# Designing a nanobody against vancomycin high temperature exclusion protein

The target is vancomycin high temperature exclusion protein from Roseobacteraceae, possibly a single domain of it: MKDAVNHGPVALVLGAAVWQGGRASPSLRRRAGHAAQLWLDGKVRAIVVSGGVGLHPPSEAQVMAAICIEAGVPEGAVFREEQATNTWENIERSRALLERIGAREVVIVTDGYHAPRARMMARRMGLEARSDCPRRDYPLTWGMVKLRLREAMAYLYTWSRGFTG

The starting nanobody, numbered sequentially along its chain: QVKLEESGGGSVQAGGSLRLSCAASGHISSDAVMGWFRQVPGKEREGVARIVLDTGRTWYADSVRDRFTISQDNAKNTVYLQMNSLKLEDTAIYYCTLIMFVNPETANILFVWGQGTQVTVSS

The predicted pose of the binder on its target:
Amino acid sequence: MKDAVNHGPVALVLGAAVWQGGRASPSLRRRAGHAAQLWLDGKVRAIVVSGGVGLHPPSEAQVMAAICIEAGVPEGAVFREEQATNTWENIERSRALLERIGAREVVIVTDGYHAPRARMMARRMGLEARSDCPRRDYPLTWGMVKLRLREAMAYLYTWSRGFTG
Amino acid sequence: QVKLEESGGGSVQAGGSLRLSCAASGHISSDAVMGWFRQVPGKEREGVARIVLDTGRTWYADSVRDRFTISQDNAKNTVYLQMNSLKLEDTAIYYCTLIMFVNPETANILFVWGQGTQVTVSS
């Protein structure tokens, strides 16, 4: 294999629920763990974790950063955006961090059903975006069907209105 | 400019032990991450163990936890992988790896792979 300086993509990890007591929801844990693995495999050079405080402190970004560091990612590779309250803000508020580290290509890490809308939003903000999502490691449930239907409706709404930053 | 020299591979009976070594040469930053990946032919490579050189913090894949130990010799920029209680499923090519920042402000990294060493576990 050839040695190469990696000037390439930066992961942008979209937050999910933090449960009472500061515990990561399964979705949050999967997203952060997946991003950590991308870094450790050399597929991204840095990780931006984005998400503010939801129902329970601490911020989603802080919990995700801790998961990445626990997995062996050095602190210097993990950047936190802690103010976002929705997907649009996850991306919009992370732009300054992405610019500071010179990111031109962004790999969005979120759940697979959410990725199309997140990519659309990122591209509307002028980012070169693709997604790389953790595998679903549990059986499809009726709850998951509802989430997919909700996301499809949100995608159509987002598409029909357009977003501005 | 950074090179990794691996040694210690070979064949062993199930339940046996092997010790892999990897020496890094060239300029190595103090916060570099060294470690081991393995690859079974026809499968994706997987991380095995990693150590952050300046802190000594370690990480292990679940499949090797409690059987493998990664350690370092700071004076020599060398890491070791002690592999105990080897199983047939540990048979793979093992690659030493190094990751370090070449520009901390932009988080640009250098990812270096060794040539790989075969580990074969037989029944």

All structures and effects on binding here are a model's predictions, not measurements.

## Ala107Glu and Asn108Ser

In the nanobody's CDR3 loop, Ala107 rests against target Phe79, while Asn108 touches target Val5 and hydrogen-bonds to His7 and Arg45. With both swaps, predicted binding is far weaker, and no reliable pose emerges. Charged glutamate may suit the aromatic neighbor poorly. The starting design remains the running best.

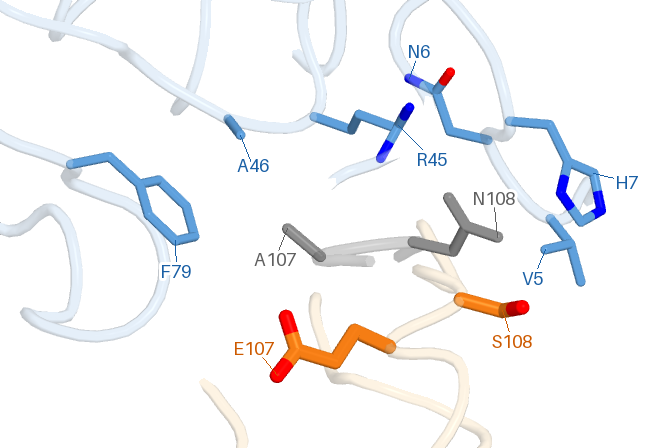
Ala107Glu and Asn108Ser overlaid on the earlier pose near target Phe79 and Arg45, with old side chains gray, new ones orange and target residues blue. Throughout, dashed lines are the polar contacts of just the one model drawn; the text goes by what most predictions agree on, which may be fewer bonds.

## Val33Asn, Arg50Glu and Val112Phe

CDR1's Val33 touches target Pro74, CDR2's Arg50 lies against target Leu40, and CDR3's Val112 has no consistent partner. This design ranks far worse, without a dependable pose, and is dropped. One plausible cause is repulsion between the new glutamate and target Asp41.

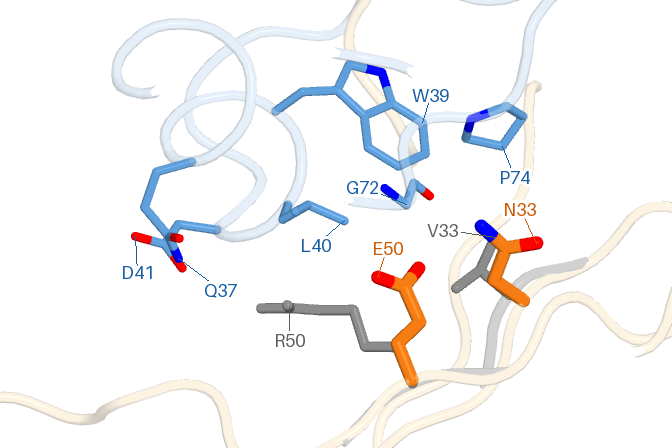
Arg50Glu and Val33Asn overlaid on the earlier pose beside target Leu40, Asp41 and Pro74.

## Arg50Asn and Phe101Trp

Arg50, next to target Leu40, changes along with CDR3's Phe101, which covers target Pro74, Gly76 and Ala77. Computed binding drops steeply, and the starting design stays. The model cannot place the variant confidently. Asparagine may lack arginine's reach, or tryptophan may crowd its patch.

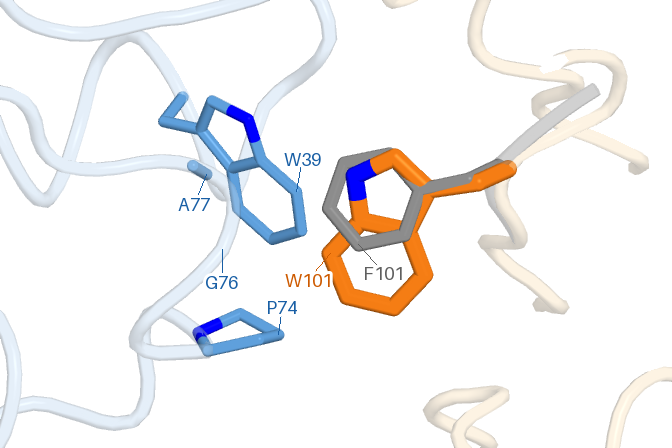
Phe101Trp overlaid on the earlier pose near target Trp39, Pro74, Gly76 and Ala77.

## Asp54Ser, Thr106Phe and Asn108Ser

CDR2's Asp54 makes no lasting contact. CDR3's Thr106 touches target Ile101 and forms a backbone hydrogen bond with target Arg45, which Asn108 also engages. The design ranks better and becomes the running best.

Phe106 keeps the bond and adds packing against target Arg100, while Ser108 only grazes target Asn6 and Arg45. Nanobody Phe111 gains a backbone bond with target Ala4, and nanobody Arg45 meets target Met1. A smaller residue 108 might let the loop settle, though no swap is isolated.

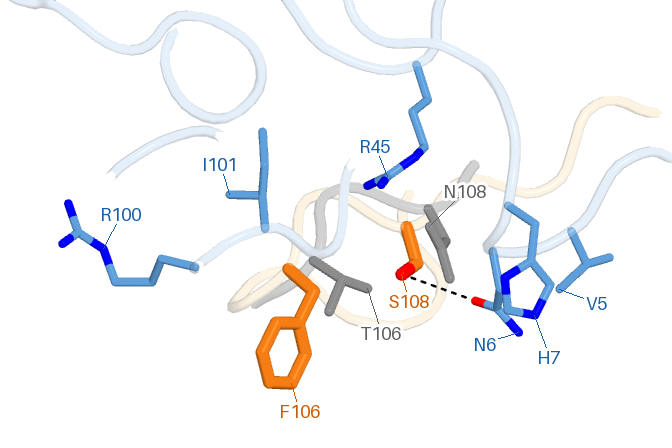
Asn108Ser and Thr106Phe near target Asn6, Arg45, Arg100 and Ile101.

## Met100Gln and Phe106Thr

CDR3's Met100 has no regular partner, whereas Phe106 lies against target Arg100 and Ile101. Predicted binding is essentially unchanged, so the running best stands. Thr106 loses the ring's packing but keeps the backbone bond. Nanobody Arg50 gains a hydrogen bond to target Gln37, and nanobody Val33 leaves target Trp39 and Pro74. The ring appears dispensable.

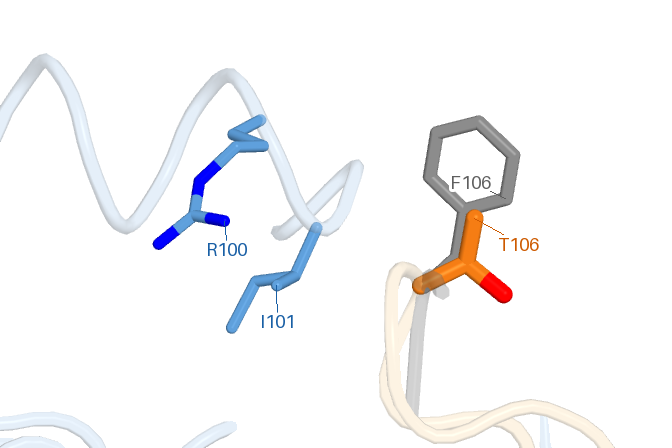
Phe106Thr beside target Arg100 and Ile101.

## Met100Gln and Ser108Asn

The same Met100 swap accompanies a change at Ser108, which brushes target Asn6 and Arg45. The model finds this design less likely to bind, and it is set aside. Asn108 makes only glancing contacts, and nanobody Phe111 loses its backbone bond with target Ala4. Since the preceding design tolerates Gln100, asparagine is the likelier cause.

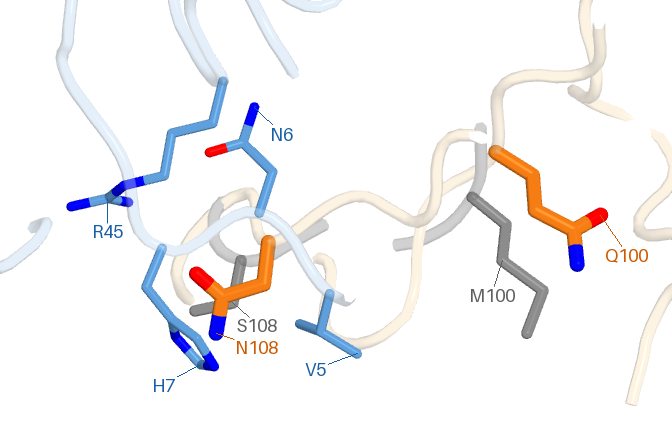
Ser108Asn and Met100Gln, with target Val5, Asn6, His7 and Arg45.

## Phe106Thr, Leu110Thr and Phe111Arg

Phe106 contacts target Arg100 and Ile101. Further along CDR3, Leu110 touches target Asp3 and Val5, and Phe111 covers target Asp41 and Gly42. The design ranks far worse and is discarded, its pose uncertain. Thr106 was tolerated before, so the loss of hydrophobic packing at 110 or 111 is more suspect.

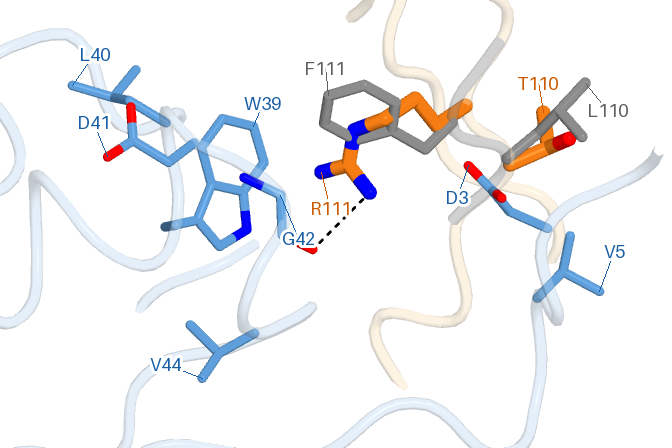
Phe111Arg and Leu110Thr near target Asp3, Val5, Asp41 and Gly42.

## Val33Tyr, Arg50Lys and Phe106Val

Val33 sits against target Trp39 and Pro74, and Phe106 against target Arg100 and Ile101. Arg50 forms a salt bridge with target Asp41 and hydrogen-bonds to Leu40's backbone. Predicted binding is much weaker, leaving the running best in place. No pose is trustworthy. Lysine keeps the charge but may miss arginine's bonding geometry, and tyrosine may be too large.

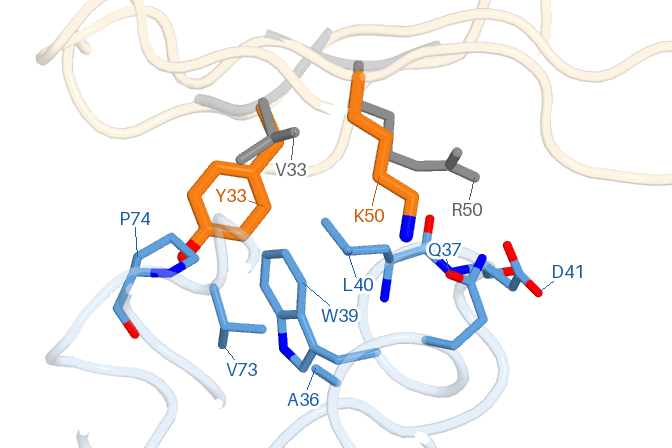
Val33Tyr and Arg50Lys overlaid on the earlier pose near target Trp39, Leu40, Asp41 and Pro74.

## Ile99Leu, Phe106Leu and Ala107Thr

These CDR3 residues touch the target at Trp39 (Ile99), Arg100 and Ile101 (Phe106), and Phe79 (Ala107). Computed binding falls sharply, no clear pose forms, and the swaps are dropped. Like the earlier glutamate, threonine enlarges residue 107, hinting at tight space there, although the other swaps may contribute.

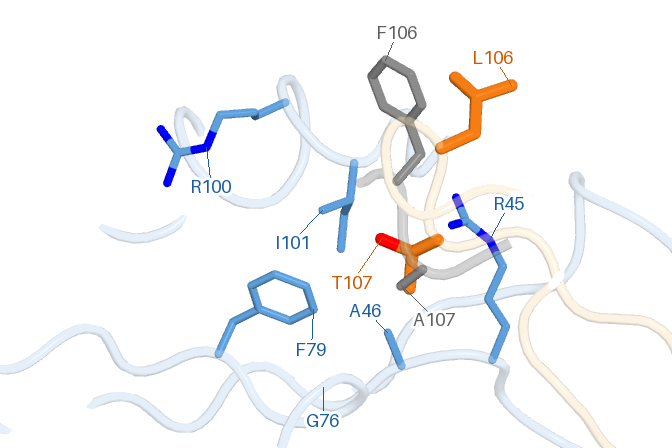
Ala107Thr and Phe106Leu overlaid on the earlier pose near target Phe79, Arg100 and Ile101.

## Ile109Phe and Leu110Asp

CDR3's Ile109 pairs its backbone with that of target Asn6 and leans on target Arg45. Leu110 touches target Asp3 and Val5. By the model, this design is far less likely to bind, and it is abandoned. Without a settled pose, the cause is open: phenylalanine may not fit, or aspartate may repel target Asp3.

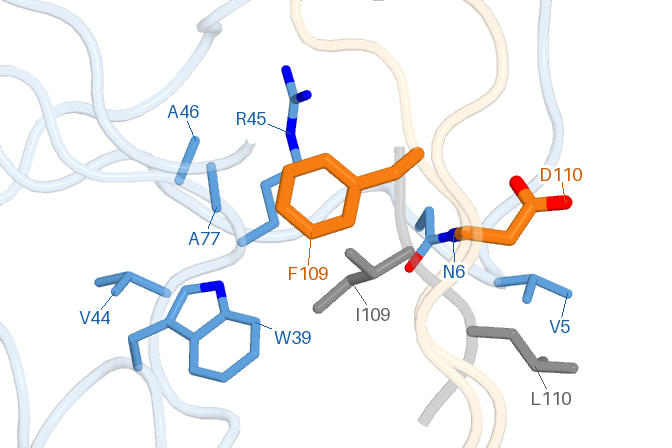
Ile109Phe and Leu110Asp near target Val5, Asn6, Trp39 and Arg45.

## Arg50Ser, Trp59Asn and Phe111Trp

Arg50 pairs with target Asp41, CDR2's Trp59 contacts target Gln37 and Leu40, and Phe111 covers target Asp41 and Gly42. The design ranks far below the running best, which stays. Its pose is unresolved. Shrinking both CDR2 residues probably strips contacts from this helix, while tryptophan may crowd its end.

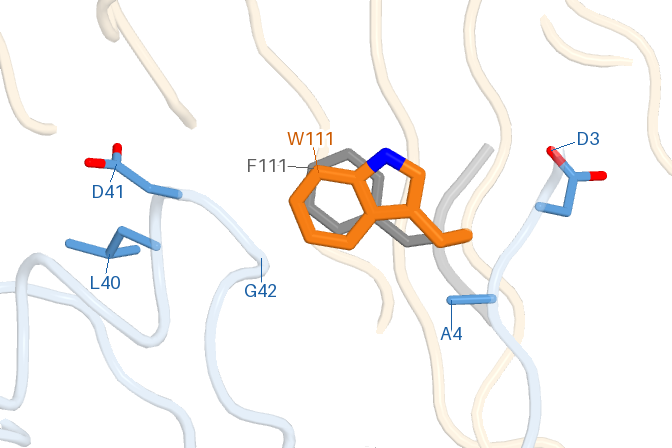
Phe111Trp overlaid on the earlier pose near target Ala4, Asp41 and Gly42.

## Phe106Trp and Leu110Phe

Both swaps add bulk, at Phe106 beside target Arg100 and Ile101, and at Leu110 beside target Asp3 and Val5. The design is predicted to bind far worse and is not kept. No convincing pose appears, perhaps because one of the larger side chains prevents CDR3 from seating.

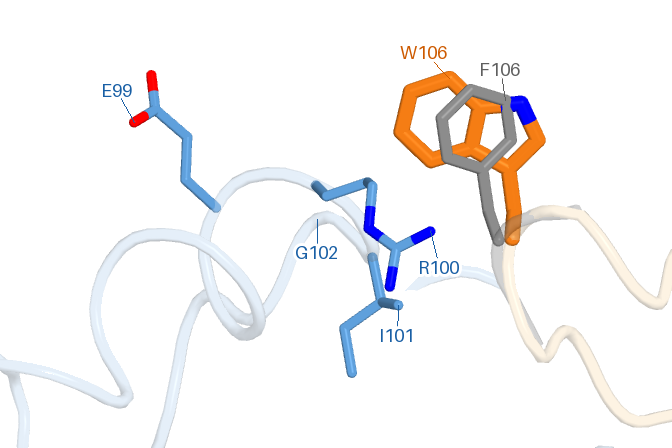
Phe106Trp beside target Glu99, Arg100, Ile101 and Gly102.

## Ser29Phe and Phe106Thr

CDR1's Ser29 has no stable target contact, while Phe106 rests on target Arg100 and Ile101. Computed binding goes up sharply, making this the running best.

The pose shifts. Nanobody Asp31 reaches target Pro74, Val33 moves onto target Leu40, and Arg50 hydrogen-bonds to target Gln37. Thr106 retains its backbone bond. Phe29 finds no steady partner, so its contacts do not explain the gain. Because Thr106 with Gln100 was neutral, Phe29 may help indirectly by reshaping CDR1.

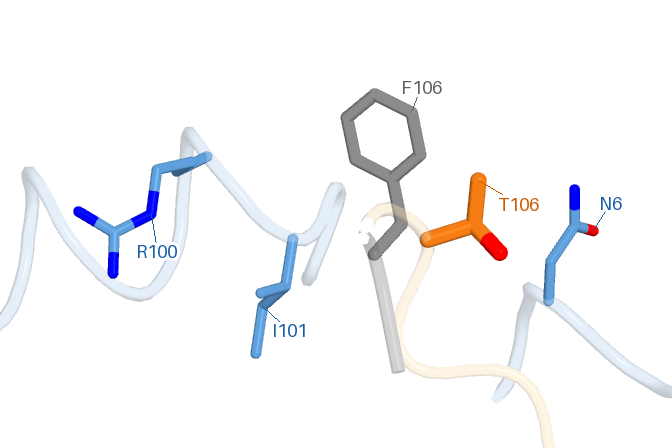
Phe106Thr with target Asn6, Arg100 and Ile101.

## Arg57Asn, Trp59Tyr and Ser108Asn

CDR2's Arg57 hydrogen-bonds to the backbone of target Glu70, Trp59 skims target Gln37, and Ser108 touches target Asn6. Predicted binding is far weaker, so the running best is retained. The model offers no firm pose. Asn57 may be too short to reach Glu70, and Asn108 again accompanies a decline.

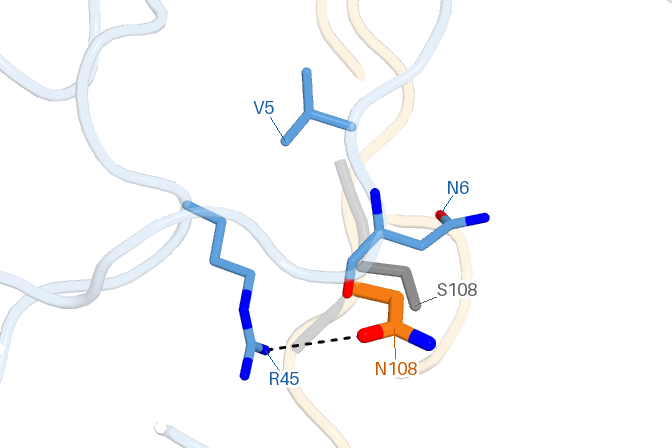
Ser108Asn near target Val5, Asn6 and Arg45.

## Asp31Asn and Phe101Leu

Asp31 touches target Pro74, and Phe101 spans target Trp39, Pro74, Gly76, Ala77 and Phe79. This design is predicted to bind better and takes over as the running best.

Asn31 keeps its contact. Leu101 covers only target Pro74, Gly76 and Ala77, while nanobody Ala107 regains target Phe79 and Ser108 leaves target Asn6. Leucine may make room for the loop, or neutral asparagine may suit nonpolar proline better.

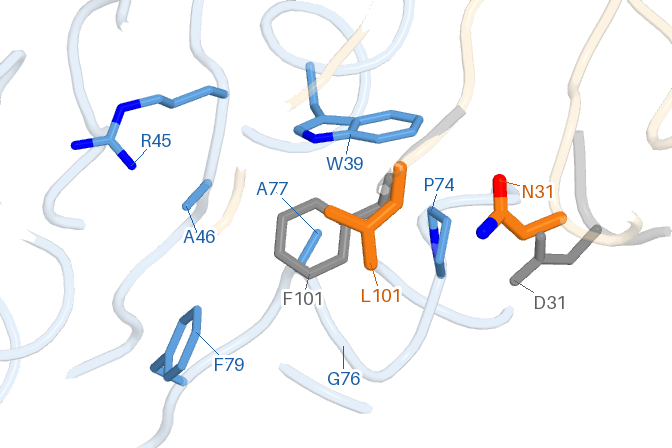
Phe101Leu and Asp31Asn near target Trp39, Pro74, Gly76, Ala77 and Phe79.

## Ile99Arg and Leu110Ile

Ile99 nestles against target Trp39 and Leu40, and Leu110 against target Ala4. Computed binding goes down, and neither swap is kept. Arg99 hydrogen-bonds to the backbone of target Trp39 but leaves Leu40, and Ile110 merely brushes target Asp3. Nanobody Ile109 and Phe111 lose target Trp39 and Asp41, respectively. The new bond apparently cannot repay the lost packing.

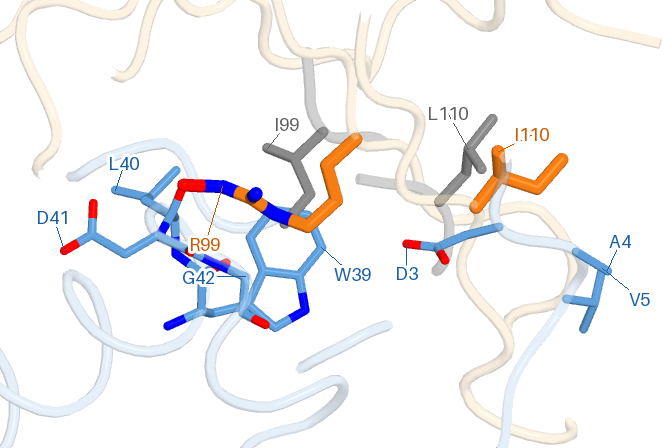
Ile99Arg and Leu110Ile near target Asp3, Ala4, Trp39 and Leu40.

## What the target wants

The best design overall carries Ser29Phe, Asp31Asn, Asp54Ser, Phe101Leu and Asn108Ser. It ranks far better than the start, with a confidently predicted interface.

Its sequence: QVKLEESGGGSVQAGGSLRLSCAASGHIFSNAVMGWFRQVPGKEREGVARIVLSTGRTWYADSVRDRFTISQDNAKNTVYLQMNSLKLEDTAIYYCTLIMLVNPETASILFVWGQGTQVTVSS

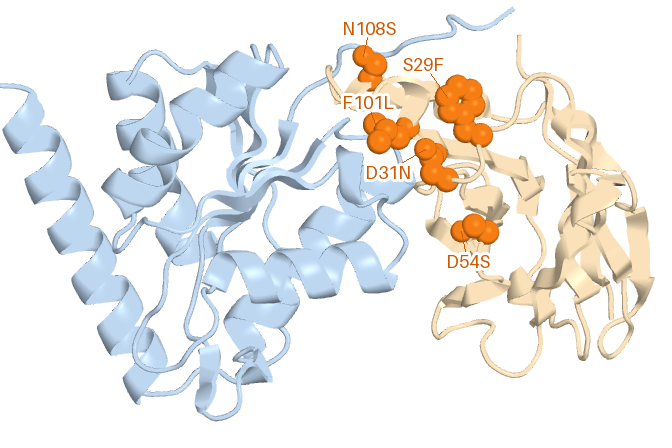
The final complex, with the target pale blue, the nanobody pale orange and side chains differing from the start as orange spheres.

The predictions favor a closely fitted, mostly hydrophobic CDR3. Nanobody Ile99 and Ile109 meet target Trp39, Leu101 covers target Pro74, Gly76 and Ala77, Leu110 touches target Ala4, and Phe111 covers target Asp41 and Gly42. Small residues suit 106 to 108, where Thr106 and Ala107 form backbone hydrogen bonds with target Arg45.

Outside CDR3, the model favors long, positive arginines: nanobody Arg50 for target Gln37 and Asp41, and Arg57 for target Glu70. Nanobody Val33 and framework Phe37 add nonpolar packing on target Leu40 and Asp41, and Asn31 touches target Pro74. Phe29 is worth keeping, although its role is unexplained.

The predictions discourage replacing either arginine, enlarging residue 107, placing tryptophan at 101, 106 or 111, or altering Ile99, Ile109, Leu110 or Phe111. Because every design combines swaps, these warnings are firmer for the combinations than for any single residue.